The addiction module toxin RelE from Actinomycetota presents a site where hydrophobic side chains lie among lysines, arginines and aspartates. A binder must cover the nonpolar surface while accommodating charged groups that are costly to remove from water. The starting design is a helical minibinder of 64 residues.

Target sequence: MLKSVFRTTQFKKDFKALLKKHYNPDKLRQAIDTLMAQDKQLLSTKYRDHQLTGSWRGYREIHIEGDWLVIYRVEKQELQLVLTRTGSHDDLF

Starting binder sequence: MKLNPKELLERKKELHEEMLEEKAKELGYKNVEELHKSVSEDFFYDIKAELIMDAMNVAYKENQ

The predicted pose of the binder on its target:
């Protein structure tokens, strides 16, 4: 469904930090596959996908596992997945 | 036909490993292990994280 993935500078820093802590990148790969496919049923169930509010209005959040979050948005004109932040709830909020 | 989700995941991991080894050699190191030992953790994980995403994009294009 979506055509490309873009990562913000902060997402790159966030992900590097998680890799240094030995987070399993397979979990992120699987989550990104689900986002790229726009599998709404799997996103809503396994990943608890939902809209964010307040200063994050226009962004969405998924839960990879435990307290591991990804904040993203979809750029509709280019069908681009924009990975914005990743980390724990306390890190991101 | 196309790779199934499990096969696609394994292909992404294979590509990442291959691209890391290629990057190490491009930078003048014998292999990924030597690269990791020779550079800062920060520099190594910049490369590792970047190539994860690059490998995913290559796998998607292959699986078209």

All structures and binding changes described here are computed predictions, with no laboratory measurement.

## Variant 1: D42E/M56F

D42E/M56F is predicted to reduce binding greatly. In the starting binder's third helix, D42 forms salt bridges with target K16 and K20, and M56 rests against target R29 and I32. The variant cannot be placed reliably, so crowding by the rigid phenyl ring is only one possible cause.

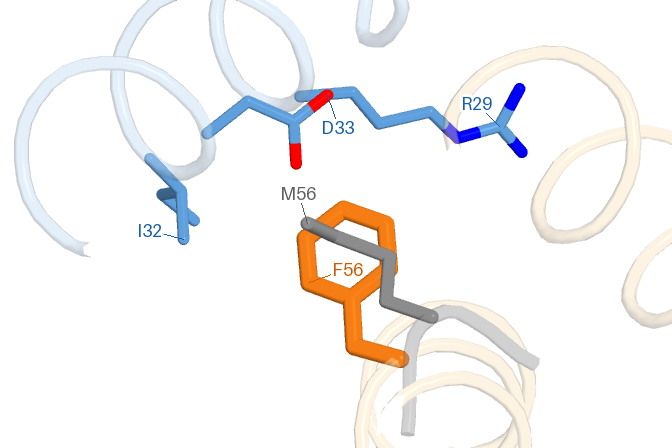
M56F near target R29, I32 and D33, with the old side chain gray, the new one orange and target residues blue. Each close-up shows one of several predicted models, with close polar atoms joined by dashes; the text follows the consensus of the predictions, so the two can differ.

## Variant 2: K48E/N57Q

Adding K48E/N57Q should make binding tighter. Binder N57 has no steady partner, whereas the longer Q57 hydrogen-bonds to the backbone of target V5. Binder position 48 only grazes target L19 in either form, although glutamate may suit the lysine-rich surroundings. Either replacement could contribute, and both are carried forward.

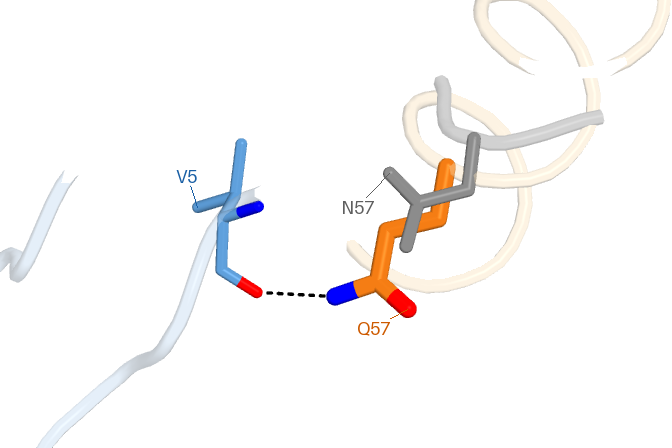
N57Q beside target V5.

## Variant 3: L9N/Y60I

Predicted binding deteriorates sharply after L9N/Y60I. In the binder's first helix, L9 lies against target R29 and Q30, which asparagine scarcely reaches. Binder Y60 hydrogen-bonds to target D33 and contacts M36; isoleucine, shorter and without a hydroxyl, does neither. Both losses plausibly matter.

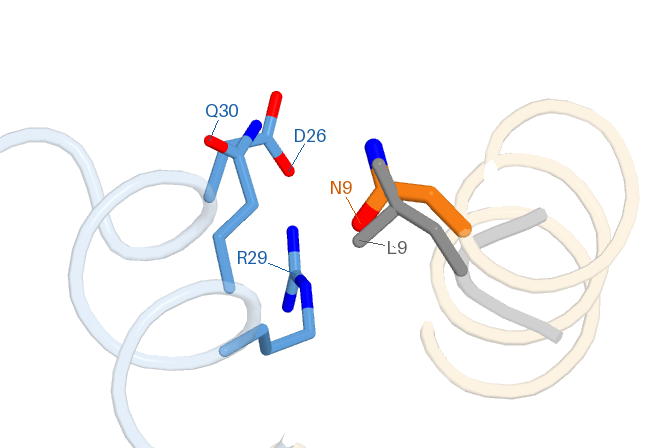
L9N near target D26, R29 and Q30.

## Variant 4: L9M/K12Q

The complex bearing L9M/K12Q is predicted to be much tighter than with the best design so far. Binder M9 keeps leucine's contacts with target R29 and Q30, while Q12 replaces a salt bridge to target D33 with a hydrogen bond. Binder L8 and I52 gain contact with target D33 and R29, respectively. A neutral amide may be cheaper to bury than lysine, though its effect is not isolated. Both replacements are kept.

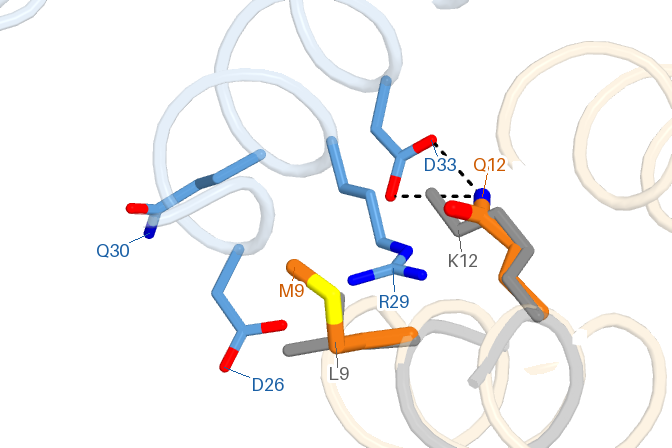
L9M/K12Q with target D26, R29, Q30 and D33.

## Variant 5: M9W/E50Q

For the binder carrying M9W/E50Q, modelled association is strongly disfavored. Neutral Q50 loses the salt bridge to target R7. W9 extends to target D26, but other first-helix contacts disappear, including the hydrogen bond from binder H16 to target R29, suggesting that the indole displaces its neighbors.

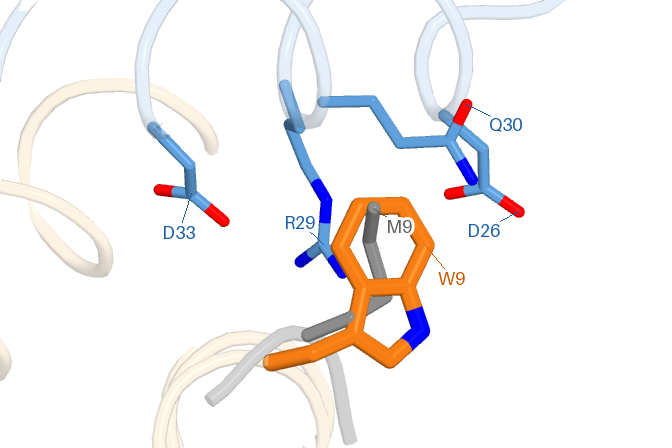
M9W with target D26, R29, Q30 and D33.

## Variant 6: L8A/M56E

The prediction for L8A/M56E is greatly reduced binding. Alanine shortens a side chain that meets target D33, and glutamate puts a charge where methionine covers target I32 and R29. Burying a carboxylate there may be costly despite the arginine, but no dependable arrangement of the complex emerges to support this.

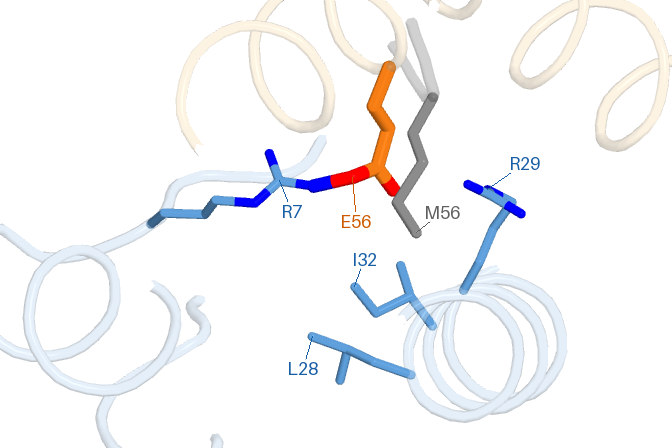
M56E near target R7, L28, R29 and I32.

## Variant 7: D42N/Y60D

Introducing D42N/Y60D should make binding far weaker. Binder N42 loses the salt bridges to target K16 and K20. D60 pairs with target R7 and R29 as the binder shifts, giving up tyrosine's contacts with target V5, I32, D33 and M36. The new ion pairs apparently cannot repay these losses.

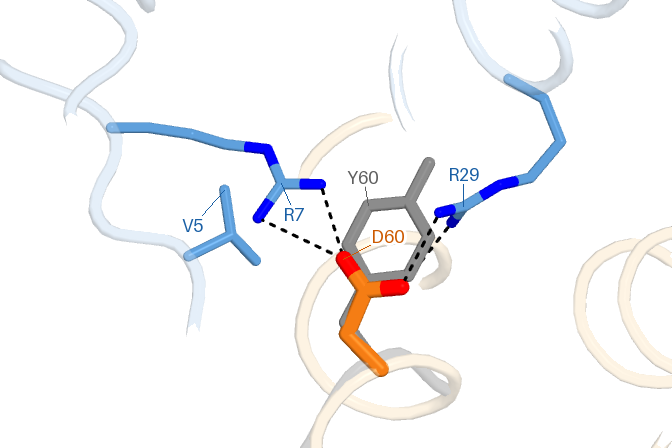
Y60D near target V5, R7 and R29, with the old binder superimposed on the new pose.

## Variant 8: Q12R/H16F

After Q12R/H16F, computed binding falls steeply. Binder Q12 and H16 hydrogen-bond to target D33 and R29, respectively. Phenylalanine cannot form histidine's bond, and arginine may be repelled by R29. The variant's placement is too uncertain to confirm either explanation.

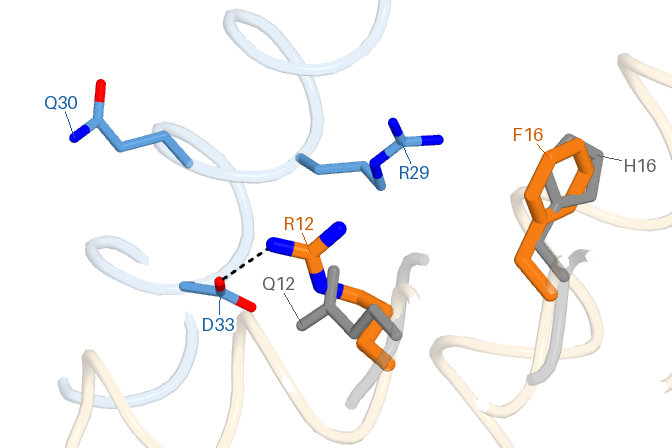
Q12R/H16F near target R29, Q30 and D33.

## Variant 9: I52V/Y60R

With I52V/Y60R, the complex is expected to be looser. The smaller V52 retains target F15 and R29 but no longer reaches L19 and P25. Binder R60 forms a salt bridge with target D33 and still meets M36, yet loses V5 and I32. Reduced nonpolar coverage is a plausible cause.

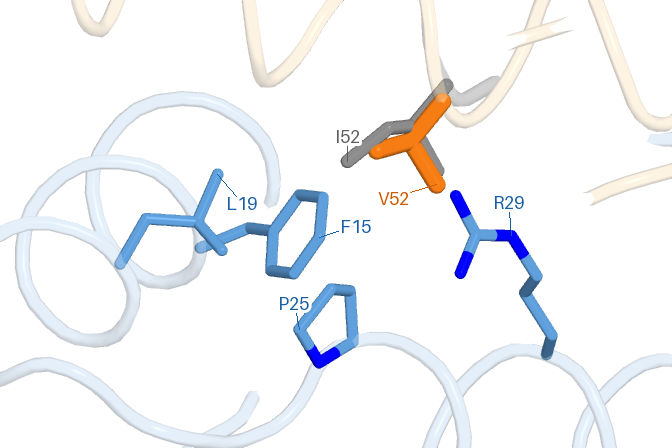
I52V with target F15, L19, P25 and R29.

## Variant 10: M9E/M56V

Association of the M9E/M56V binder is predicted to be much less favorable. E9 hydrogen-bonds to target Q30 but sits near the like charge of D26. The short, branched V56 loses target R29 and only brushes I32. Repulsion and poorer packing may both contribute, and binder H16 again loses its bond to R29.

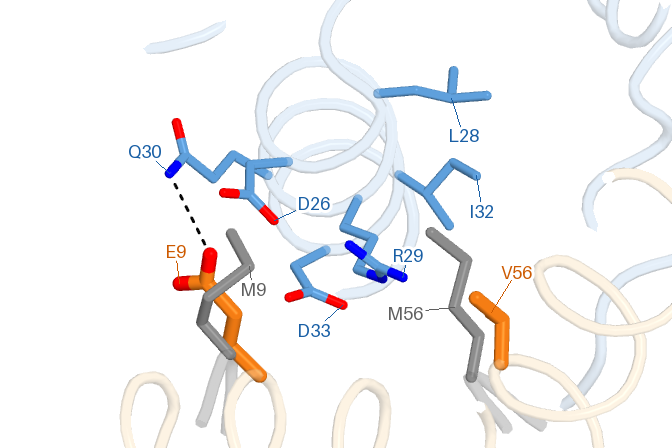
M9E/M56V with target D26, R29, Q30 and I32.

## Variant 11: D42P/Y45F

D42P/Y45F is predicted to reduce binding. Binder F45 keeps tyrosine's contacts with target L19 and K20 and adds H22. Proline removes the salt bridges at position 42, while binder D46 switches its salt bridge from target K16 to K20. Poorer pairing of these lysines may outweigh the added packing.

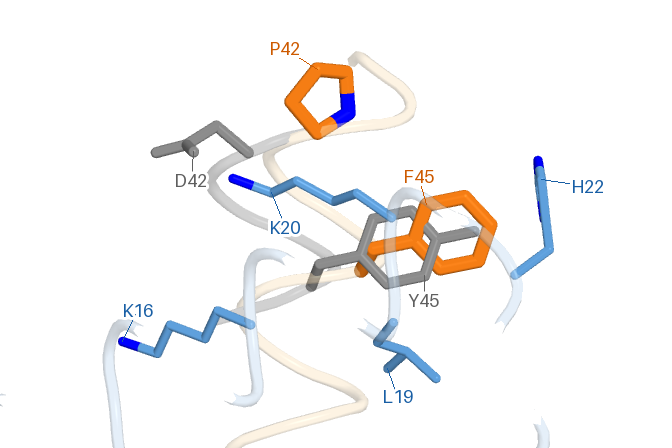
D42P/Y45F with target K16, L19, K20 and H22.

## Variant 12: A49I/Q57S

Adding A49I/Q57S should weaken binding substantially. The short S57 loses the hydrogen bond to the backbone of target V5. Binder I49 reaches target K16 and L19 as well as F15, but binder K13 and H16 lose contacts with target R29. The added bulk may wedge the partners apart.

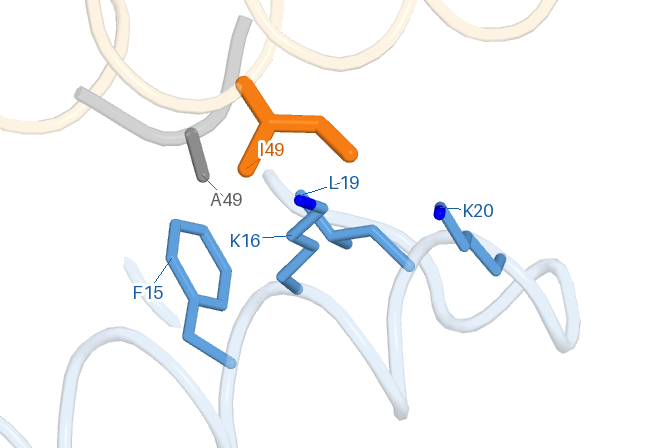
A49I with target F15, K16, L19 and K20.

## Variant 13: Q12H/D42W

Modelled binding declines after Q12H/D42W. Binder H12 preserves the hydrogen bond to target D33 and also lies against R29. W42 contacts target K20 without pairing its charge, and target K16 loses its salt bridges to binder positions 42 and 46. These electrostatic losses offer an explanation, although a cost from histidine cannot be excluded.

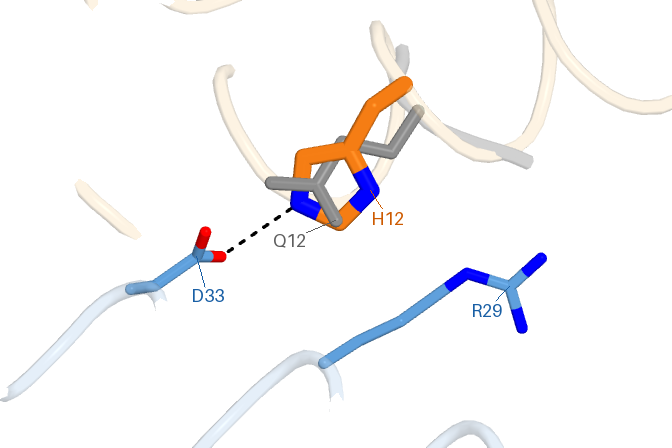
Q12H with target R29 and D33.

## Variant 14: M53L/M56Y

The complex bearing M53L/M56Y is expected to be looser. Binder L53 keeps target R7 and F11 but loses F15 and I32. Y56 spreads across target V5, I32 and M36 and hydrogen-bonds to D33, while binder Q12 and Y60 lose their bonds to that aspartate. The new tyrosine seems to compete for an already satisfied partner.

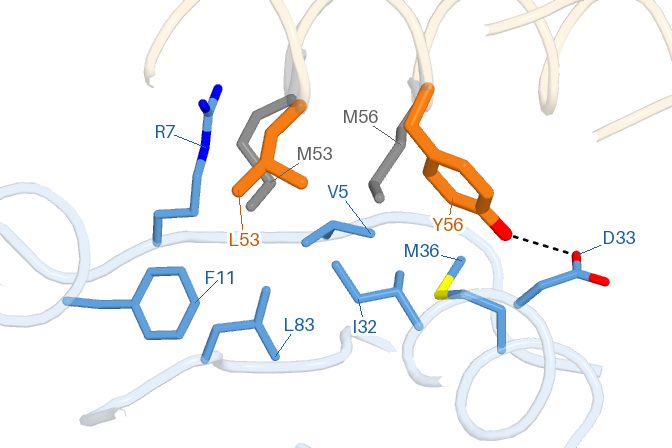
M53L/M56Y with target V5, R7, F11, I32, D33 and M36.

## Variant 15: H16W/M53W

For the binder carrying H16W/M53W, predicted association is strongly disfavored. W53 retains methionine's partners and adds target L28 and L83. However, W16 loses the hydrogen bond to target R29, and binder I52 parts from target L19 and R29. The large rings may keep neighboring side chains from seating.

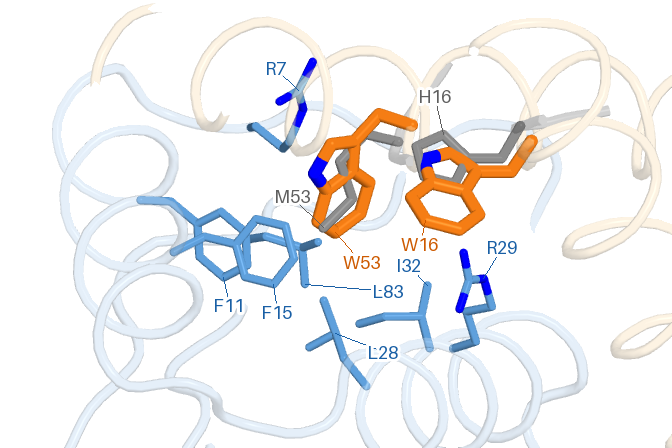
H16W/M53W with target F11, F15, L28, R29, I32 and L83.

## Variant 16: M9L/D54S

The prediction for M9L/D54S is enhanced binding. The restored L9 meets target R29 and Q30 just as methionine does. Binder D54 only skims target R7, and S54 has no persistent partner. The contacts do not explain the gain. Both replacements are kept.

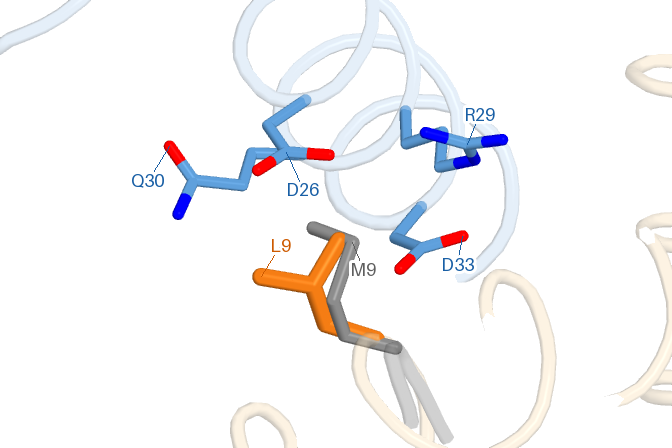
M9L with target D26, R29, Q30 and D33.

## What the predictions favor

Variant 16 is the best design overall. It differs from the start by K12Q/K48E/D54S/N57Q and is predicted to bind far better, with a confidently modelled interface.

Final binder sequence: MKLNPKELLERQKELHEEMLEEKAKELGYKNVEELHKSVSEDFFYDIEAELIMSAMQVAYKENQ

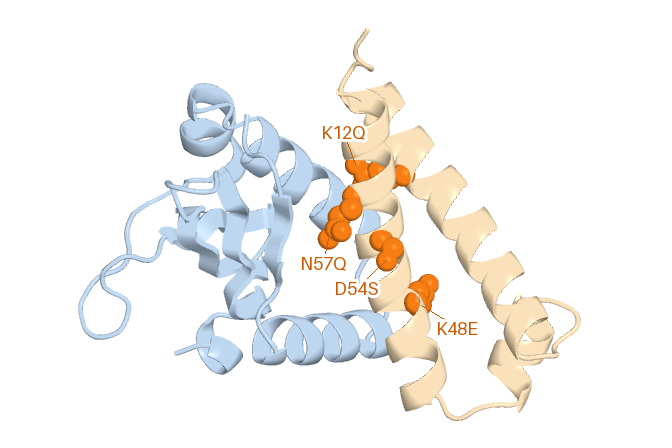
The final complex, with the target pale blue, the binder pale orange and side chains that differ from the start as orange spheres.

Because replacements come in pairs, preferences at single positions are inferences. The predictions favor a closely fitted nonpolar face on the binder's third helix: small A49 against target F15, I52 against target F15, L19 and P25, and flexible M53 and M56 around target I32. Polar partners border this face, with acidic D42 and D46 toward target K16 and K20, E50 toward target R7, and Y60 offering a hydroxyl to target D33 and a ring to M36. Aromatic Y45 covers target L19 and K20. Binder E48, S54 and Q57 accompany predicted gains but have no steady contact in the final complex.

On the first helix, the predictions favor leucine or methionine at position 9, glutamine at 12 facing target D33, and histidine at 16 bonding to target R29, alongside the unchanged K13 paired with target D26. They disfavor variants that remove the acids at 42 or 50, shorten or enlarge the central nonpolar side chains, put a polar or bulky residue at 9, or replace Y60, even when new contacts form.